# A minibinder for a bacterial Knr4/Smi1-like domain-containing protein

Target sequence: MNYQQMFQSVKRQLSSAGARIVWEDCDAPLAERERRRFMENEALRLPDAWLEFFNELSGLAFIWRLIDPAGQSQLNGFFTFQDFRRFMENDTTDLLWCDWYEEDDIAEMKTHHILERFEGHDAYVTVKFKEDGSYDLFFVDGDLINHGGSKKLPRIPLTLRQYVEVVTGYWGVYSVRYHLHKQDFYVNPEKYIPELGELKALFPGFEPPTFNPFETQNPGT

Starting binder sequence: MKMEEVLNEVASLMDEGKDPREVTRRIAKKFDLTQRQAYYAYRVEKFKFRFKDKAKVNEDIAEFSQDIVDKLTEEFKKELKKKKR

The structures and binding outcomes described here were all predicted by computation, and none was measured.

## Helices 3 and 4 of the binder

Carrying K54M and E63K in round 1, the binder was predicted to bind about as well as the template, the best design so far. On helix 3, M54 lacked the packing of K54 against target W23. On helix 4, E63 had formed salt bridges with target R20 and R65, whereas K63 only grazed R65. These losses did not explain the even result, and the starting design remained the template.

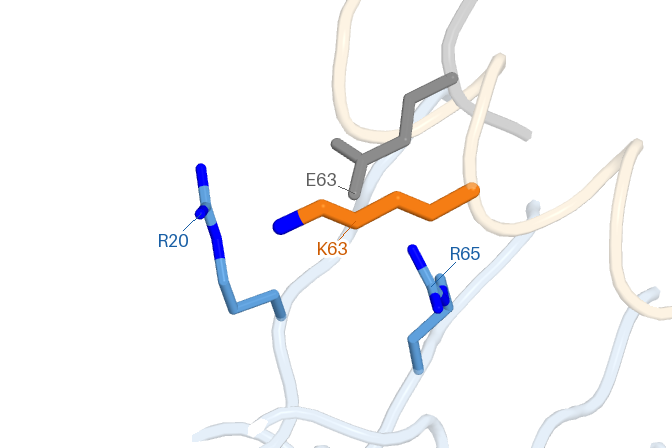
E63K beside target R20 and R65, with the old side chain gray, the new one orange and target residues blue. In every panel, a dashed line is a polar contact in that particular model; a bond that most other predictions lack is treated as absent in the text.

In round 2, the binder was altered by Y39V, and its predicted grip loosened. Y39, on helix 3, had packed against target W97 and hydrogen-bonded to D122, but the variant could not be placed reliably on the target. Valine, short and nonpolar, probably could not span these partners, and it was discarded.

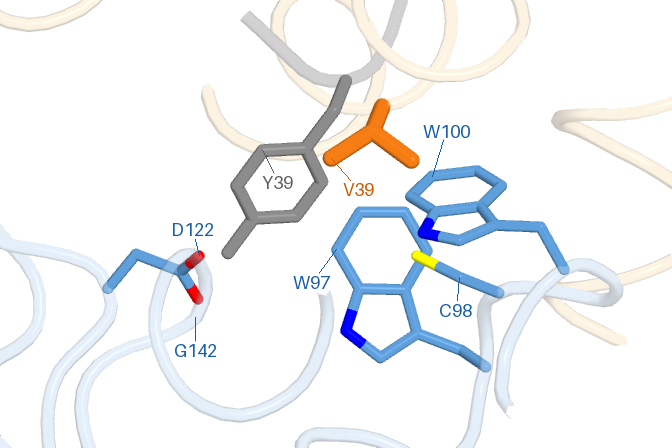
Y39V with target W97, D122 and G142.

I would call Q35Y with I61F, in round 3, a winner for predicted binding. On helix 3, Q35 had rested on target W100, while Y35 hydrogen-bonded to the W97 backbone and packed against D99. On helix 4, F61 kept the contact with target W23, perhaps helped by its aromatic surface. Binder R25 and R50 also gained salt bridges to target D99 and D94, respectively. Neither mutation could be credited alone, and both entered the template.

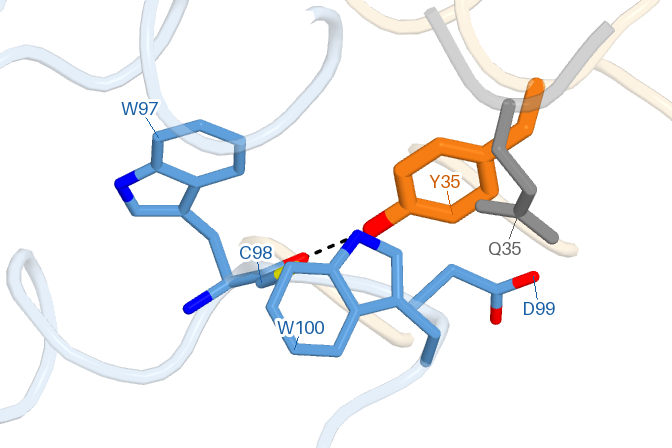
Q35Y with target W97, D99 and W100.

Once Y35L and D67E were introduced in round 4, the binder was predicted to be neither tighter nor weaker. L35 still packed against target D99 but had no hydroxyl for the W97 backbone. On helix 4, the longer E67 preserved the salt bridge to target R65 and added a hydrogen bond to S73. The changes may have cancelled or mattered little, and the template stood.

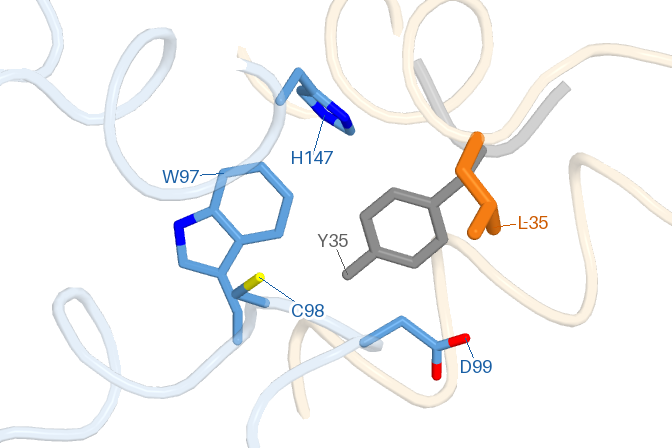
Y35L with target W97, C98 and D99.

Carrying F64Y alone in round 5, the binder formed a stronger predicted interaction than the template. F64, on helix 4, had packed against target V22, I63 and F78, and Y64 retained V22 and I63. A hydroxyl might suit a hydrophobic patch bordered by polar residues, but no new contact accounted for the gain. Y64 was carried forward.

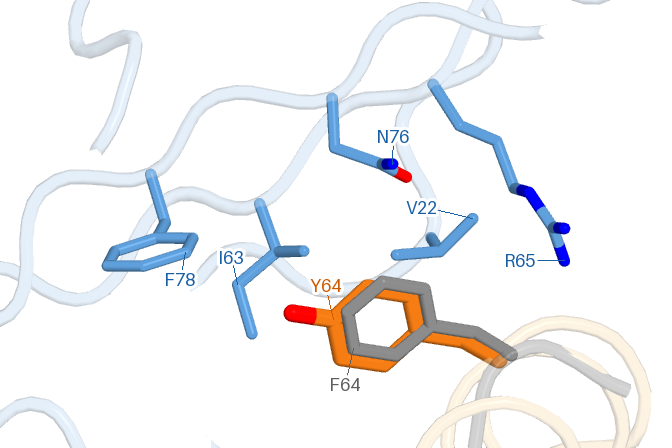
F64Y among target V22, I63, R65, N76 and F78.

## The target's W97 loop and nearby acidic residues

Round 6 altered the binder by Y39K, leaving its predicted grip about as it was. Like tyrosine, lysine packed against target W97, but it replaced the hydrogen bond to D122 with a salt bridge and also reached the G142 backbone. Its long aliphatic stem and charged tip apparently served the roles of the ring and hydroxyl. The template kept Y39.

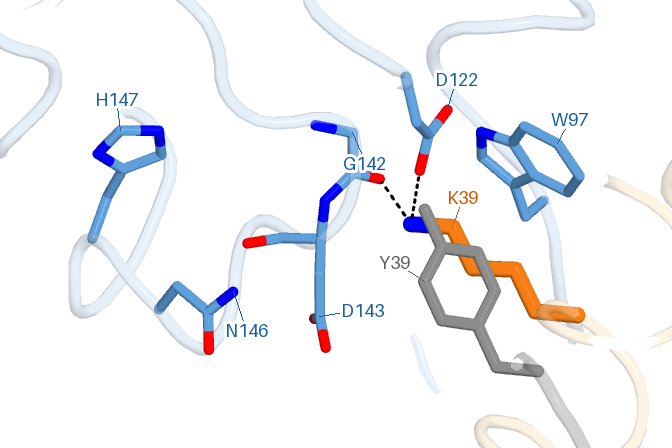
Y39K with target W97, D122 and G142.

In round 7, I would count Y35Q, Y39K and F51H together as a predicted winner. The restored Q35 hydrogen-bonded to the backbone and side chain of target D99, giving up the tyrosine's contacts with W97. K39 repeated its round 6 contacts, and H51, on helix 3, packed against target E119 as F51 had. Binder R21 and K46 gained salt bridges to target D99 and D94, respectively. Since Y39K alone had been neutral, the benefit presumably needed at least one of the other mutations. All three were retained.

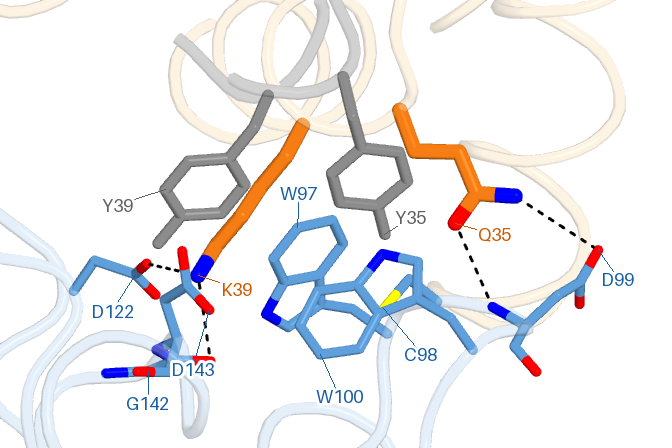
Y39K and Y35Q with target W97, D99, D122 and G142.

Once R36K and R43F were introduced on helix 3 in round 8, the binder became weaker in the prediction. K36 did not sustain the salt bridge from R36 to target D143, perhaps because lysine has less reach. R43 had packed against target D122, and F43 spread across E119, G120, H121 and D122. This broader contact, made by an uncharged ring on an acidic loop, was not enough, and the pair was dropped.

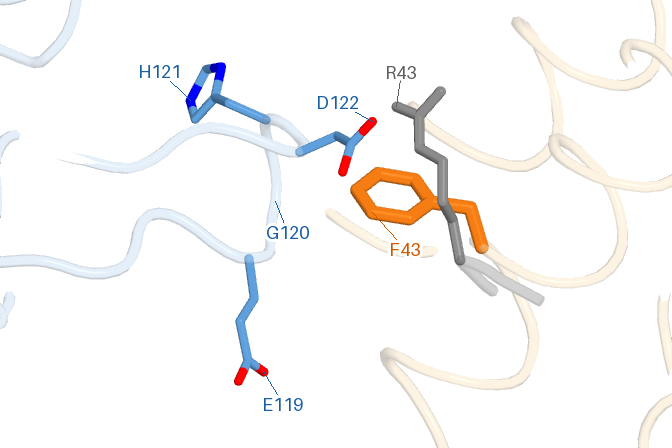
R43F against target E119, G120, H121 and D122.

Carrying P20Q, R21V and K39Y in round 9, the binder had a weaker modelled interaction than the template. On helix 2, P20 had packed against target T93 and W97, whereas Q20 only brushed the surface. V21 kept packing against target C98 but lost the arginine's backbone hydrogen bond there, its W97 contact and its salt bridge to D99. Y39 returned to a hydrogen bond with target D122, without packing on W97. Losing positive charge near these aspartates plausibly contributed, and the template was unchanged.

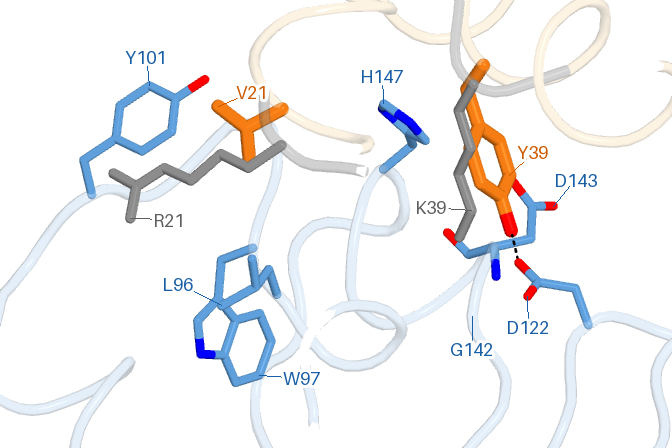
R21V and K39Y with target L96, W97, D122 and G142.

## Contacts around target W23, G120 and D122

In round 10, the binder was altered by K54E, N58H and E63D, which greatly loosened its predicted grip. E54 and the loop residue H58 both packed against target W23 like their predecessors, and D63, like E63 in this template, lay only at the fringe of R65. Binder D60 lost its packing against target R20, but such modest changes did not explain so large a decline. None was kept.

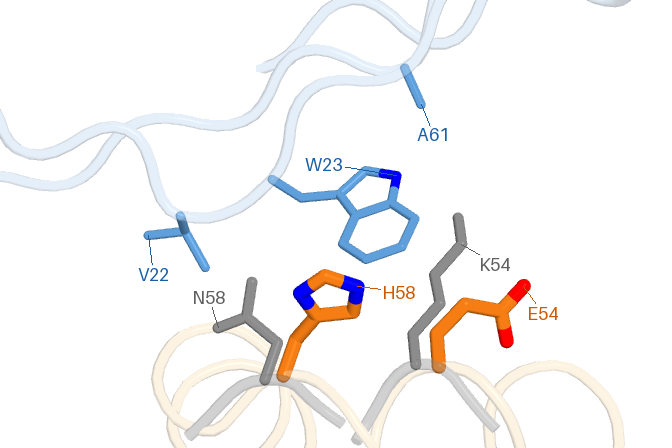
N58H and K54E near target V22, W23 and A61.

I would call K39M, I68L and L72V, in round 11, a heavy loser for predicted binding. M39 packed against target W97 and C98 but could offer no polar bond to D122 or the G142 backbone. On helix 4, L68 lost a marginal contact with target G120, and V72 kept one. The missing polar tip at position 39 was a likely cause, although altered packing within the binder could not be excluded. The set was discarded.

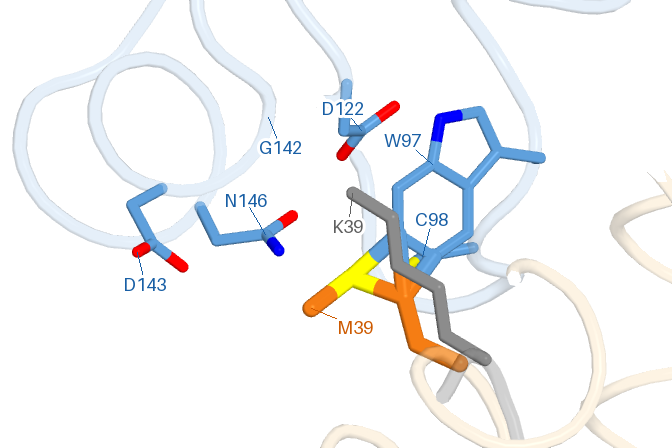
K39M with target W97, C98, D122 and G142.

## Helix 2 and the neighboring face of helix 3

Once Q35R was introduced in round 12, the binder was expected to bind about as tightly as before. R35 exchanged the glutamine's hydrogen bonds with target D99 for a salt bridge and packed against W100. Binder R21 meanwhile lost its own bridge to D99, suggesting that one arginine had merely displaced another. Q35 stayed.

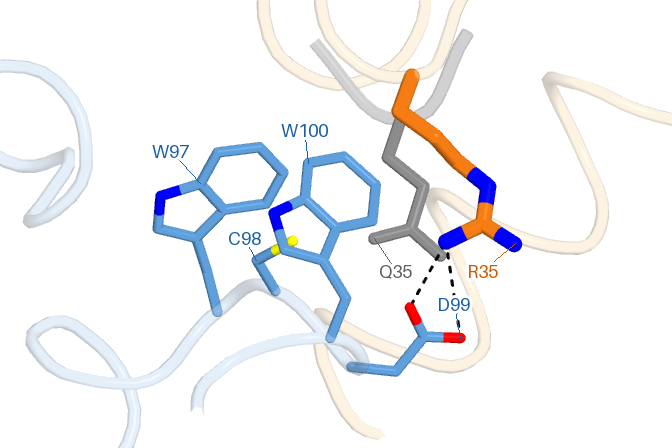
Q35R with target W97, D99 and W100.

Carrying P20A and Y42H in round 13, the binder formed a stronger predicted interaction than the template. A20 only skimmed target T93 and W97, where proline had packed, and H42, on helix 3, lost the tyrosine's hydrogen bond to target D94. Binder Q35 gained packing against target D99, but the contacts otherwise gave no reason for the improvement. Alanine may have favored helix 2, though its effect was not isolated. Both mutations joined the template.

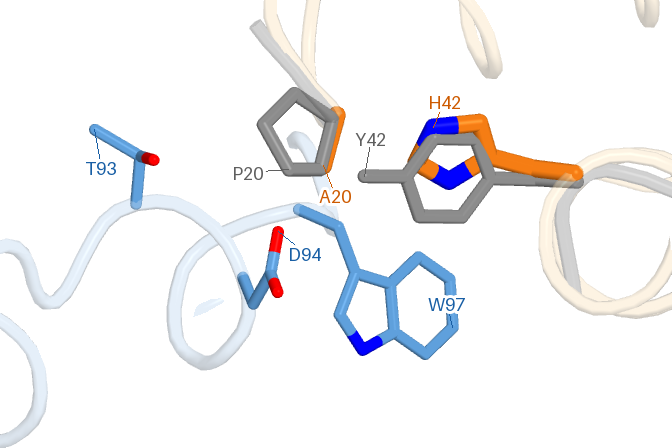
P20A and Y42H with target T93, D94 and W97.

## Charged and polar contacts across the interface

Round 14 altered the binder by K39E, N58G and D67S. Its predicted grip was sharply loosened, and no dependable binding arrangement emerged. In the template, K39 paired with target D122, N58 hydrogen-bonded to the V22 backbone and packed against W23, and D67 paired with R65. Glutamate would be expected to repel D122, while glycine and serine would forfeit the other side-chain interactions. Their shares could not be separated, and all were rejected.

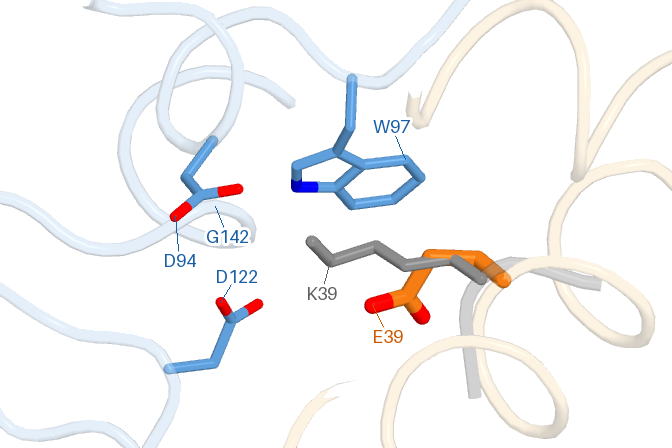
K39E with target D94, W97, D122 and G142.

In round 15, I would count Q35N with D60Q as a large loss for predicted binding. The shorter N35 rested on target W100 and lacked the glutamine's hydrogen bonds to D99. On helix 4, Q60 still packed against target R20 but no longer formed a salt bridge. Because position 35 had tolerated varied side chains, the neutralized D60 was a plausible cause, though an unproven one. The template stood.

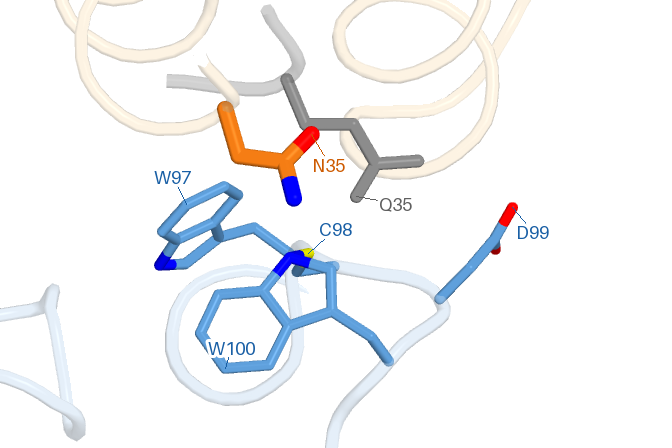
Q35N with target W97, D99 and W100.

Once R21V was introduced alone in round 16, the binder became a weaker one by prediction. V21 packed against target W97, C98 and D99 but could not replace the salt bridge to D99, and binder Q35 lost its hydrogen bond to that residue's backbone. Consistent with round 9, charge and reach seemed more valuable here than added packing. R21 was retained.

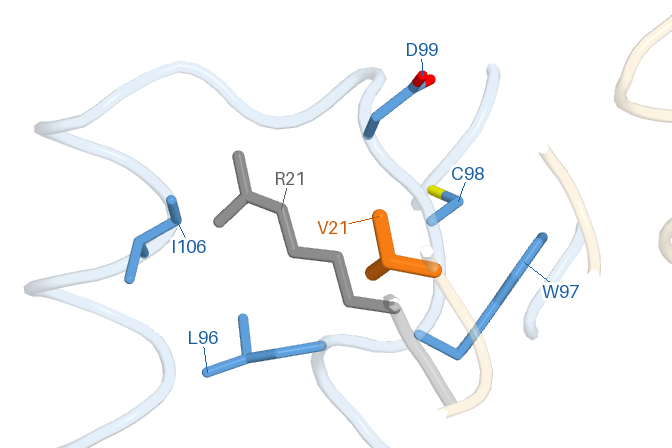
R21V with target W97, C98 and D99.

Carrying R36E and R43L in round 17, the binder had a far weaker predicted interaction than the template and no trustworthy position on the target. R36 had paired with target D143, and R43 had lain against D122. Placing a carboxylate near one aspartate and a hydrocarbon near the other probably spoiled the charge complementarity. Neither mutation was adopted.

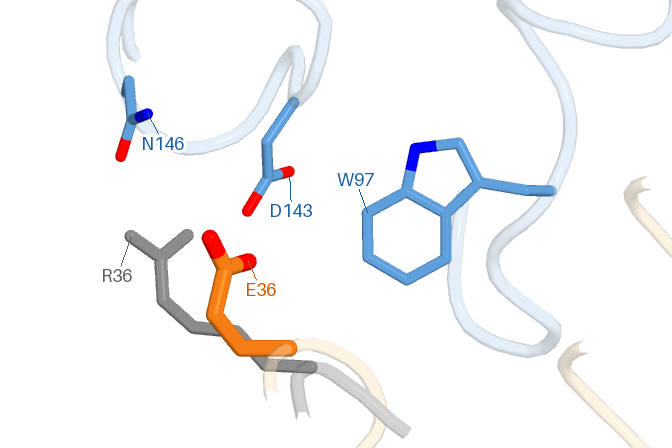
R36E, laid onto the template's pose, with target W97, D143 and N146.

## The interface as a whole

The best design came from round 13 and differed from the start by P20A, Y39K, Y42H, F51H, I61F and F64Y. Its interface was modelled with confidence, and it was predicted to bind far better than the starting design.

Final binder sequence: MKMEEVLNEVASLMDEGKDAREVTRRIAKKFDLTQRQAKYAHRVEKFKFRHKDKAKVNEDFAEYSQDIVDKLTEEFKKELKKKKR

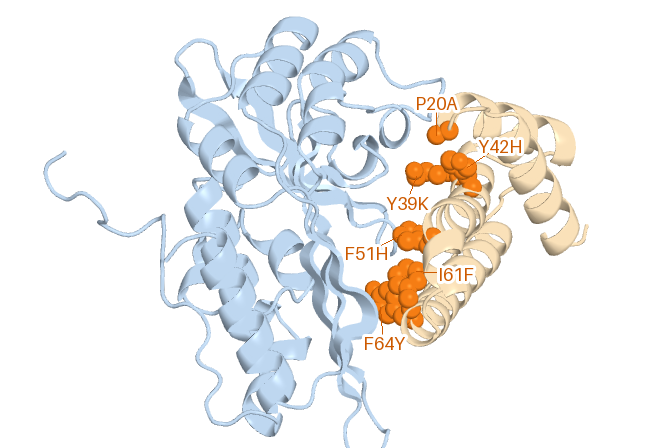
The final complex, with the target pale blue, the binder pale orange and side chains that differ from the start shown as orange spheres.

Along the target's acidic loops, the predictions favored long, positively charged binder side chains: R21 and R25 at D99, R36 at D143, K39 and R43 at D122, and K46 and R50 at D94, with R50 also reaching E119. Position 39 appeared to need both length to pack against target W97 and a hydrogen-bond donor for D122, which lysine or tyrosine supplied. Position 35 was more permissive, with glutamine and arginine comparable. Alanine at 20 and histidine at 42 and 51 were favored only as parts of combinations.

On the target's strands, the predictions favored aromatic binder residues, F61 and especially the individually tested Y64, over the V22, W23 and I63 patch. N58 lay alongside them, while acidic D60 and D67 paired with target R20 and R65. The charge at binder position 63 seemed less important.

The predictions disfavored valine at binder position 21 or 39. They also disfavored combinations that put methionine at 39, placed glutamate at 36, 39 or 54, replaced R36 and R43, or neutralized D60 or D67, although the individual contributions in those combinations remained unresolved.